Biochemist: How does an antibody grip a largely helical surface where greasy side chains lie among charged ones? That is the problem posed by this stress-response A/B barrel domain-containing protein from Amycolatopsis taiwanensis.

The target is: MIYLSARITIKPEVAPEKLEEAVESMRNQGRVIPSVKSFIVGRDFGGEYSFAAIYAIEDLEGYWEYLIRPAHHHTDMIGLPLVDKFVSYDVVDDDPFEPPSRPCSQLLS

The starting Fv is: VH: EVKLQQSGAELVKPGASVKLSCTASGFTLSKKYMHWVKQRPGQGLEWIGRILASFSYTKYDPKFQGKATITVDMYSNIAYLRLTSLTSEDTAVYYCGRFLEGITIDLWGAGTTVTVSS VL: DIELTQSPSSVPVTLGESVSISCRSSTSVESDEGRPLLYWFLQRPGQSPQLLIYYASNRFSGVSDRFSGSGSGTDFTLRISRVEAGDFGVYYCLQIDITTLTFGSGTKLEIK

The two are predicted to dock like this:
Amino acid sequence: MIYLSARITIKPEVAPEKLEEAVESMRNQGRVIPSVKSFIVGRDFGGEYSFAAIYAIEDLEGYWEYLIRPAHHHTDMIGLPLVDKFVSYDVVDDDPFEPPSRPCSQLLS
Amino acid sequence: EVKLQQSGAELVKPGASVKLSCTASGFTLSKKYMHWVKQRPGQGLEWIGRILASFSYTKYDPKFQGKATITVDMYSNIAYLRLTSLTSEDTAVYYCGRFLEGITIDLWGAGTTVTVSS
Amino acid sequence: DIELTQSPSSVPVTLGESVSISCRSSTSVESDEGRPLLYWFLQRPGQSPQLLIYYASNRFSGVSDRFSGSGSGTDFTLRISRVEAGDFGVYYCLQIDITTLTFGSGTKLEIK
């Protein structure tokens, strides 16, 4: 499993309806992209950012699928213009001393 | 300033091997897919394969399985294409390309000409 | 095996005319929310390919609005209005799926 994790701060002048549209797009890509097995879109628990998102991608081939899908592109197109700050931490859930594998360890849901 | 610099032309004999390079500038190969594409003289484009650089995870068109090997040196930020058991069918221009996520291959190298002759 | 057949293979065109190029896939092109994973490239003589259209109908950054793409399923069209000198070269469609990338057979646009 690959976990794509991001924390996002929104520009102060962003209209609420634009933000709602972007958040719904973030959820939609998690629903329609086949290799996304689960996802979370919610508030940043640490409070430094406005939102946090996590997408659990099946495997490395699934990461290719995630990158080619229009739902992902759409989320970037409507979401990135709204972003003030963005940080990501992407994790392959495997043994760090082993070559790439398909680990089934703890989920963040 | 973002670019892909490919190695120079190769003149090689049948049965030999060749290793082509593609150096990325202005971005890192981390979490990127790099692609290789073949074009024979006067012919169309043929996809050879792709590599996810951070894990050396490759996928090839079945026609190139056993012929082509794609690798990456993350330290030097260079992608490689190795071709083995060269024949006249391998005479072509070979392009490297970067996959722009959510779109497709947007950035191309200028190509490397490989000529296989006796 | 996926095959992308382009037609015509060559078309002579006068500057200022409009032209349409066809791309037909042997398989239904995978689509996501009405956006097929089909792309168009132009390769000018002596140059590497350059991206024109992604998702069948979206123009890439910097591409003239004289280029438009359409289609779904197995049949796709690239339309070029008011052809200019810089438009001559070979046009390729590309189909992407989870496994492979497949280029079309090519359509050469020539000065009439």

Structural biologist: The structures and binding outcomes here are all computer predictions, with nothing measured. Numbering runs sequentially along each chain; antibody residues carry VH or VL, and the rest are the target's. Initially, VH Tyr33, His35 and Phe99 gather around the target's Trp64, VL loops cover Ile68 and Pro70, and salt bridges reach Glu61, Arg69 and Asp90. Each variant is compared with its parent, the best design so far.

Biochemist: What do VH F55Y and Y57Q do?

Structural biologist: Predicted binding is essentially unchanged, so the parent stays. In CDR-H2, VH Tyr55 covers Leu60 and Val92 as phenylalanine does. VH Gln57 keeps Leu60 but gives up the hydrogen bond to Glu61, suggesting that bond is dispensable here.

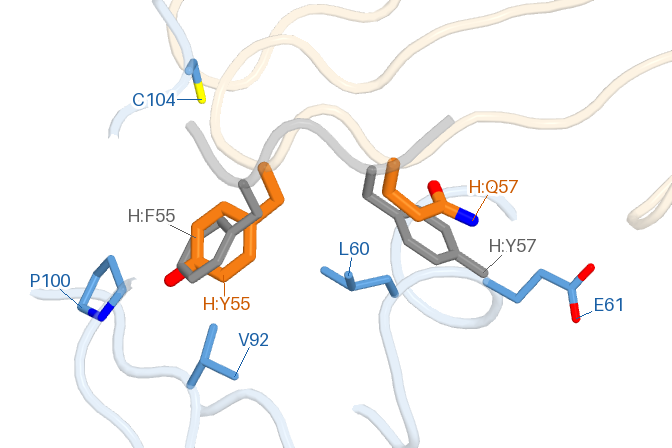
VH F55Y and Y57Q beside Leu60, Glu61 and Val92, with old side chains gray, new ones orange and target residues blue. These views use one predicted model apiece and draw its polar contacts as dashes; a bond that most other predictions lack is treated as absent in the text.

Biochemist: And VL Y55Q?

Structural biologist: Computed binding goes up, and this becomes the parent. The CDR-L2 tyrosine lies against Pro70 and His73 and hydrogen-bonds to the Ile68 backbone. Glutamine keeps Pro70 and bonds to His73 instead. A slimmer polar side chain may suit that histidine better.

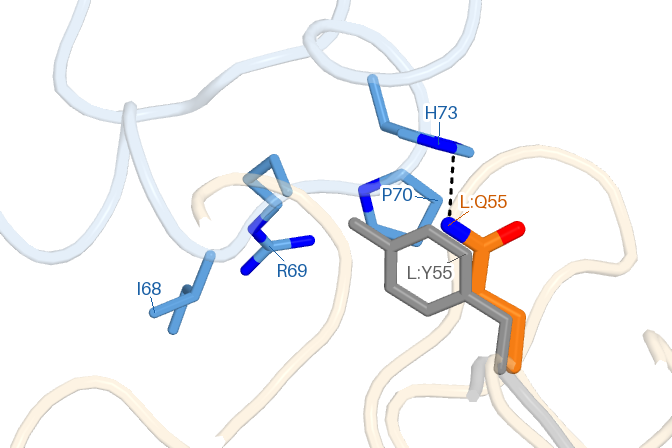
VL Y55Q near Ile68, Pro70 and His73.

Biochemist: What about VH Y33F with E101P?

Structural biologist: Predicted binding is improved, and both are carried forward. VH Phe33 in CDR-H1 retains the contacts with Tyr63, Trp64 and Leu67. In CDR-H3, proline keeps Leu67 and loses a hydrogen bond to His72, but removes a negative charge near Asp76. Relieving that repulsion plausibly helps, though neither substitution is isolated.

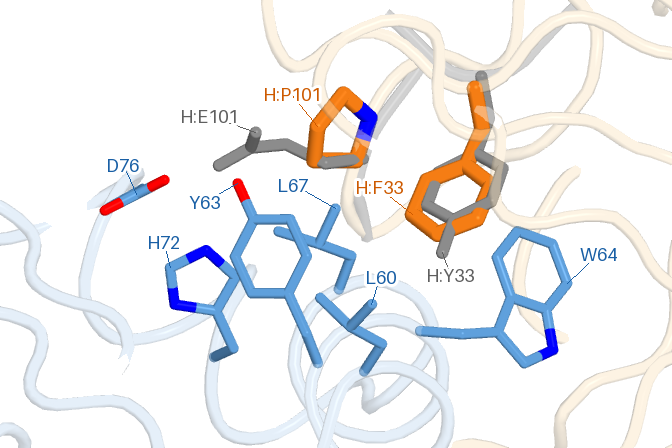
VH Y33F and E101P with Tyr63, Trp64, Leu67, His72 and Asp76.

Biochemist: How do VH Y57A and VL D97L fare?

Structural biologist: Computed binding drops sharply. Alanine only grazes Leu60, where tyrosine covers both Leu60 and Glu61. VL Leu97 in CDR-L3 preserves the backbone hydrogen bond to Trp64, so the missing ring is the likelier cause, although VL Asp32 also loses its salt bridge to Arg69.

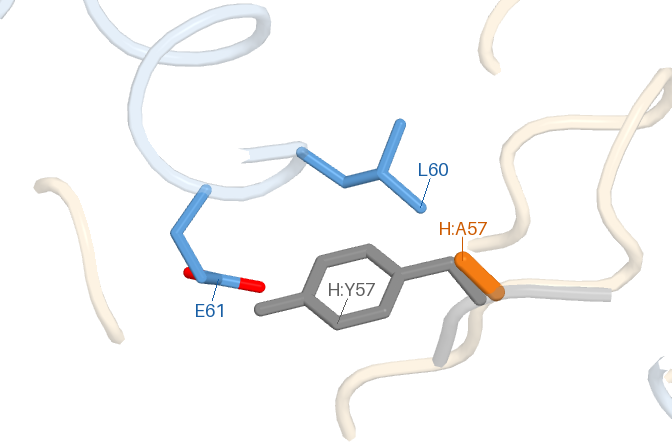
VH Y57A beside Leu60 and Glu61.

Biochemist: What happens with VH G102E?

Structural biologist: It is expected to hurt badly. This CDR-H3 glycine makes a backbone-to-backbone hydrogen bond with Leu67. Glutamate loses it, rests against His73 and brings negative charge near Asp76. The close backbone approach probably leaves little room for a side chain.

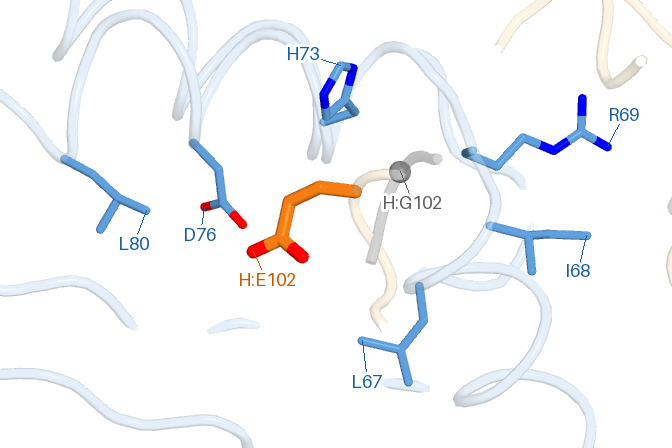
VH G102E among Leu67, His73 and Asp76.

Biochemist: And VH R50N with VL R35W?

Structural biologist: Predicted binding is reduced. The CDR-H2 arginine lies against Trp64, which the shorter asparagine hardly reaches. In CDR-L1, tryptophan still meets Pro70 and His74 but lacks arginine's hydrogen bond to His74. Either change could be responsible.

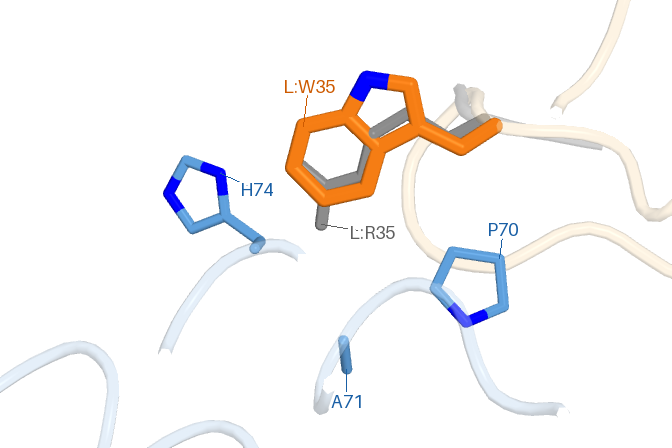
VL R35W near Pro70, Ala71 and His74.

Biochemist: What comes of VL L37R and D97T?

Structural biologist: Computed binding goes down. VL Leu37 in CDR-L1 spans Ile68 and Pro70; arginine loses Pro70 and puts positive charge beside Arg69, whose salt bridge with VL Glu30 disappears. Threonine keeps the backbone bond to Trp64, so I suspect the arginine.

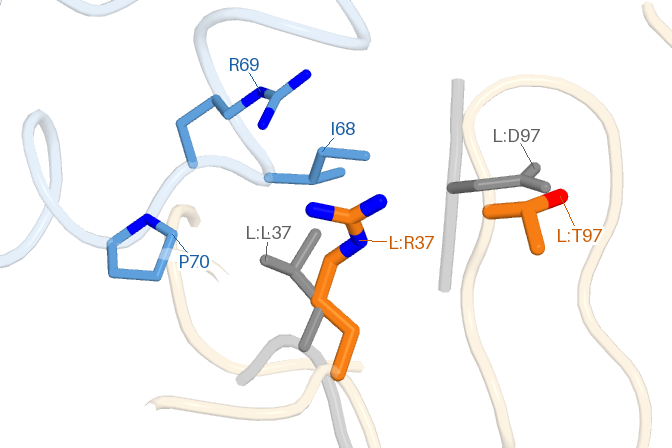
VL L37R and D97T with Ile68, Arg69 and Pro70.

Biochemist: Suppose VH P101E and VL Q55Y restore those starting residues?

Structural biologist: Together they are expected to hurt. Glutamate regains its hydrogen bond to His72, and tyrosine its bond to the Ile68 backbone, but the like charge near Asp76 returns too. Extra hydrogen bonds need not mean better predicted binding.

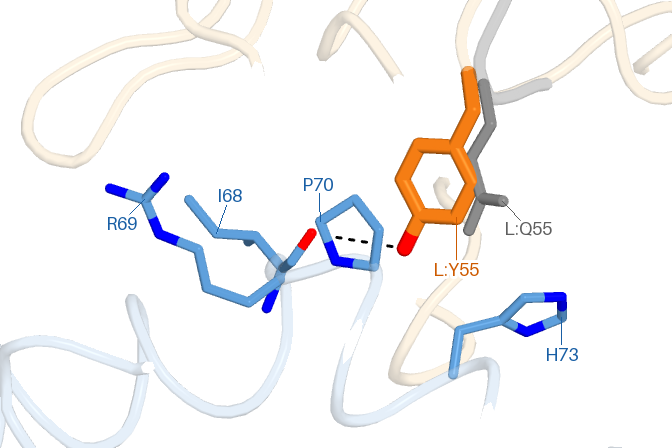
VL Q55Y beside Ile68, Pro70 and His73.

Biochemist: How about VH G102H with VL I98K?

Structural biologist: Predicted binding is greatly reduced. Histidine makes hydrogen bonds to His73 and Asp76, yet sacrifices the backbone bond to Leu67, just as glutamate does. In CDR-L3, isoleucine contacts Glu61 and Glu65 and bonds through its backbone to Trp64, whereas lysine only skims the surface. Both may contribute.

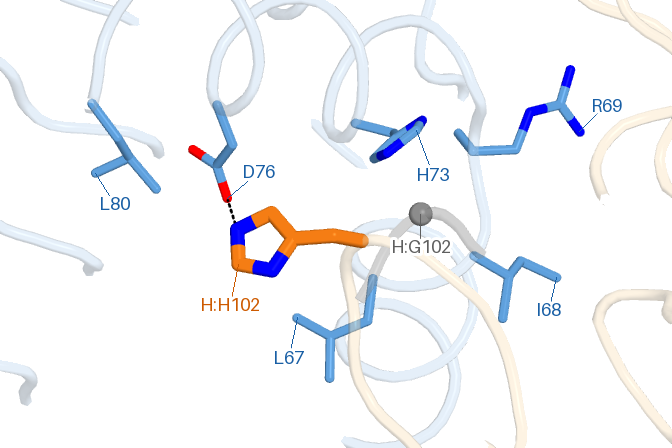
VH G102H among Leu67, His73 and Asp76.

Biochemist: And VH K31R with I103Y?

Structural biologist: Computed binding holds about level, and neither is kept. In CDR-H1, arginine loses lysine's salt bridge to Asp90 and merely brushes Tyr63. In CDR-H3, tyrosine maintains the His73 contact and adds a hydrogen bond there. The effects may cancel, or both may be small.

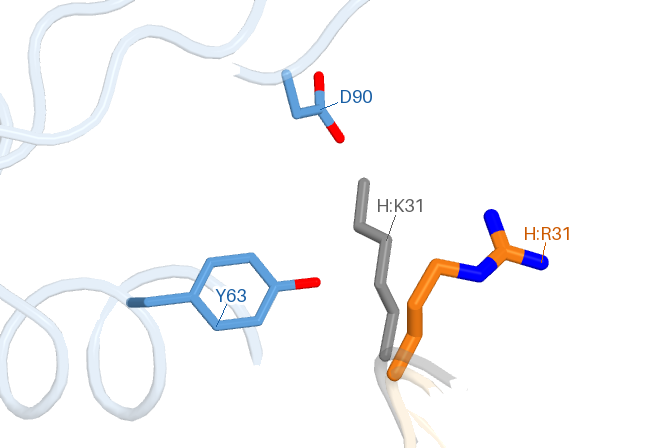
VH K31R near Tyr63 and Asp90.

Biochemist: What do VL R35K and I98Q give?

Structural biologist: Lower predicted binding. Lysine keeps Pro70 but lets go of His74. Glutamine gains a hydrogen bond to Glu65 while losing the Glu61 contact and the backbone bond to Trp64. This pair alone cannot tell us which loss matters.

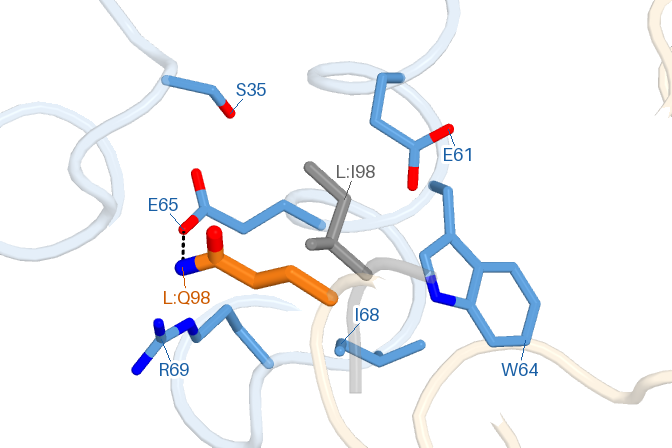
VL I98Q with Glu61, Trp64 and Glu65.

Biochemist: What about VH F33W and I103H?

Structural biologist: Computed binding falls. Tryptophan contacts only Trp64, whereas phenylalanine also reaches Tyr63 and Leu67. Histidine sits against His73 much as isoleucine does, so a poor fit of the bulky indole seems the better explanation.

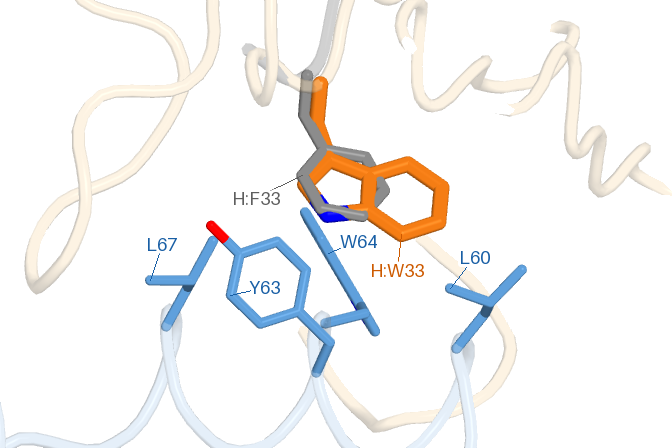
VH F33W beside Tyr63, Trp64 and Leu67.

Biochemist: And VH L52F with VL I96L?

Structural biologist: This pair is expected to hurt. The CDR-H2 phenylalanine keeps Tyr63 and adds Leu60, and the CDR-L3 leucine keeps Ile68, so the local contacts don't explain it. Elsewhere, VH Lys59 loses its salt bridge to Glu61 and VL Ile98 its backbone bond to Trp64, perhaps reflecting a shifted fit.

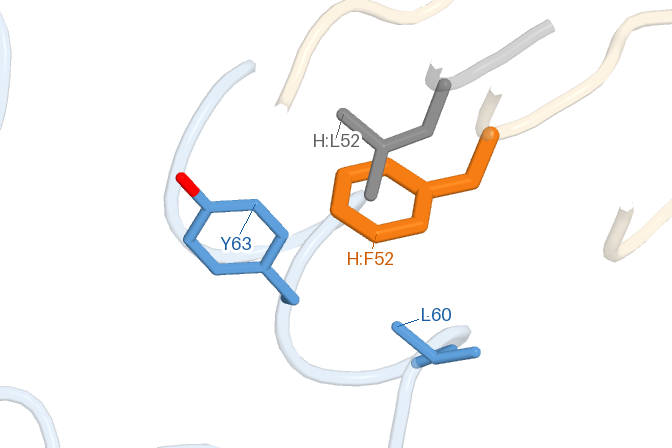
VH L52F near Leu60 and Tyr63.

Biochemist: How do VH F33R and VL D32Q fare?

Structural biologist: Predicted binding falls steeply, and the variant cannot be placed reliably on the target. In the parent, VH Phe33 occupies the hydrophobic patch, while VL Asp32 in CDR-L1 pairs with Arg69 and bonds to the Ala71 backbone. Burying a charge and removing a salt bridge could both be costly, but the new contacts are unknown.

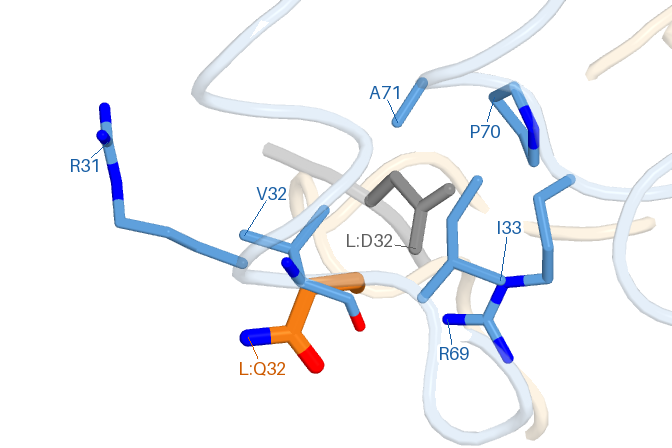
VL D32Q, laid onto the parent's pose, near Arg69, Pro70 and Ala71.

Biochemist: What happens with VH R50K and VL R35K?

Structural biologist: Computed binding is about the same, so the parent remains. VH Lys50 still lies against Trp64, while VL Lys35 keeps Pro70 and again loses His74. That loss seems tolerable, which points toward VL I98Q as the trouble in the earlier pairing.

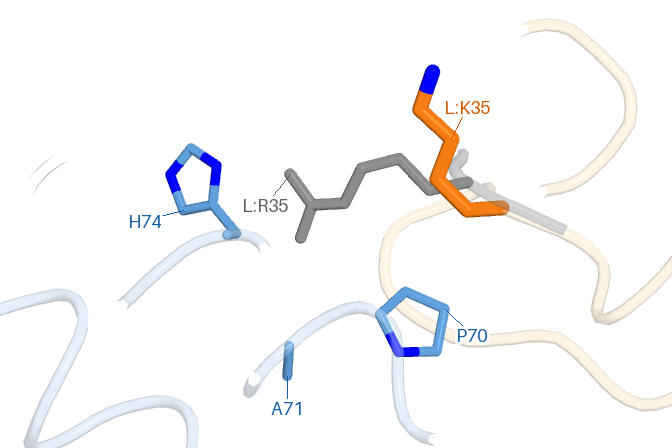
VL R35K beside Pro70, Ala71 and His74.

Biochemist: And VH Y57K with P101L?

Structural biologist: They are expected to hurt severely. Lysine keeps Leu60 but loses Glu61 despite its complementary charge, and VH Lys59 and VL Ile98 lose their hold on Glu61 too. Leucine touches Leu67 as proline does, though it may leave the loop less constrained. The two effects can't be separated.

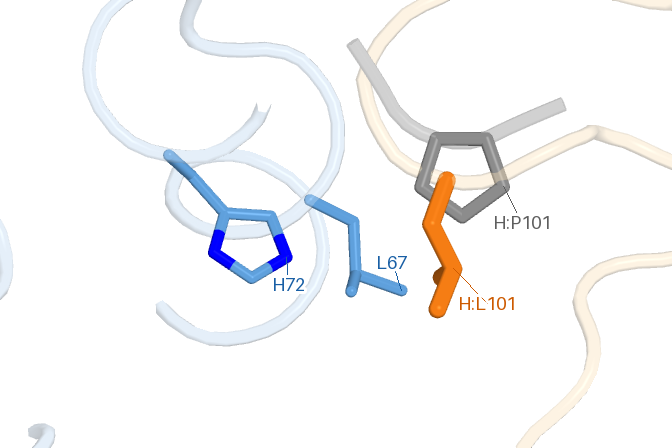
VH P101L near Leu67 and His72.

Biochemist: What does VL Q55Y do alone?

Structural biologist: Predicted binding is reduced. Tyrosine trades the His73 hydrogen bond for one to the Ile68 backbone, and the bridge from VL Asp32 to Arg69 is lost. Glutamine is thus favored in both backgrounds, and the earlier double reversion cannot establish proline's contribution.

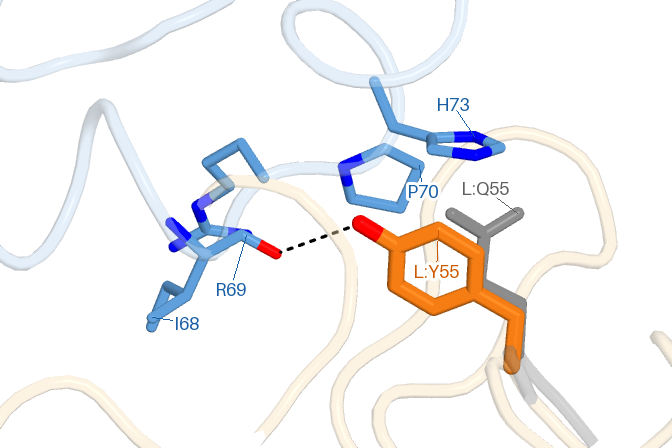
VL Q55Y with Ile68, Arg69, Pro70 and His73.

Biochemist: How about VH K31M with S54N?

Structural biologist: Computed binding goes up, and both are kept. Methionine exchanges the Asp90 salt bridge for contact with Tyr63. In CDR-H2, asparagine lightly brushes Leu107, where serine has no lasting contact. Extending the hydrophobic cover over Tyr63 is a plausible reason, but the credit belongs to the pair.

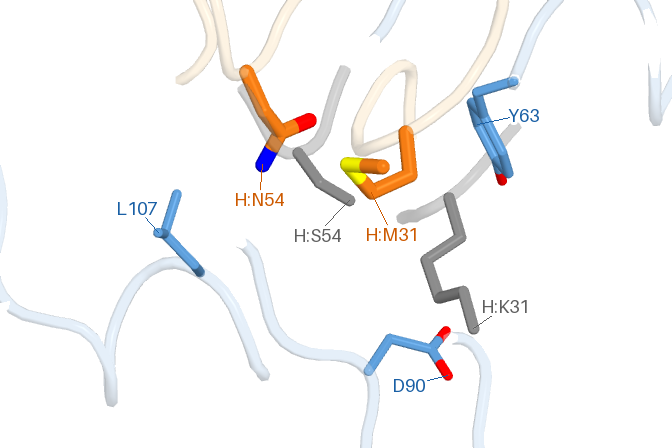
VH K31M and S54N with Tyr63, Asp90 and Leu107.

Biochemist: Which design comes out best overall?

Structural biologist: That one, carrying VH K31M, Y33F, S54N and E101P with VL Y55Q. Its predicted binding is far better than the starting antibody's, and its interface is modelled with confidence.

Its sequence is: VH: EVKLQQSGAELVKPGASVKLSCTASGFTLSMKFMHWVKQRPGQGLEWIGRILANFSYTKYDPKFQGKATITVDMYSNIAYLRLTSLTSEDTAVYYCGRFLPGITIDLWGAGTTVTVSS VL: DIELTQSPSSVPVTLGESVSISCRSSTSVESDEGRPLLYWFLQRPGQSPQLLIYQASNRFSGVSDRFSGSGSGTDFTLRISRVEAGDFGVYYCLQIDITTLTFGSGTKLEIK

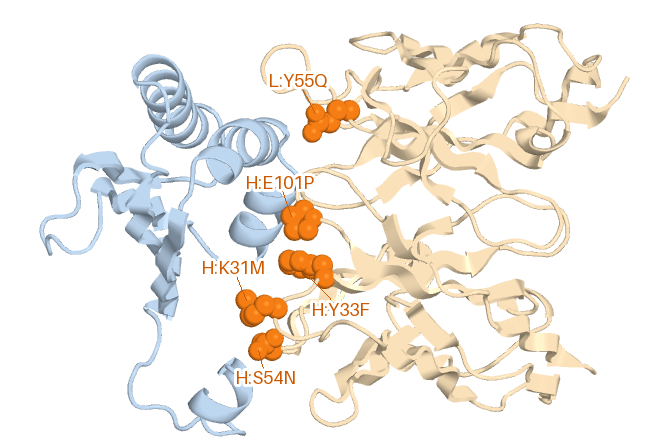
The whole final complex, with the target pale blue, the antibody pale orange and side chains that differ from the start as orange spheres.

Biochemist: So what does this target want from a binder?

Structural biologist: The predictions favor closely fitted hydrophobic cover over Tyr63, Trp64, Leu67 and Ile68, supplied by VH Met31, Phe33, Leu52 and Phe99 and by VL Leu37 and Ile96. They favor glycine at VH 102 for the backbone bond to Leu67, and glutamine at VL 55 facing His73; those preferences rest on single substitutions.

The paired substitutions suggest more tentatively a long side chain, arginine or lysine, at VH 50, tyrosine or glutamine at VH 57, proline at VH 101 and isoleucine at VL 98. Around that core, VL Glu30 and Asp32 complement the target's Arg69, and VH Lys59 complements Glu61.

The predictions argue against acids near Asp76, positive charge beside Arg69, and charged or oversized residues in the hydrophobic patch. They also discourage gaining a side-chain hydrogen bond at the expense of the backbone bonds from VH Gly102 and VL Ile98.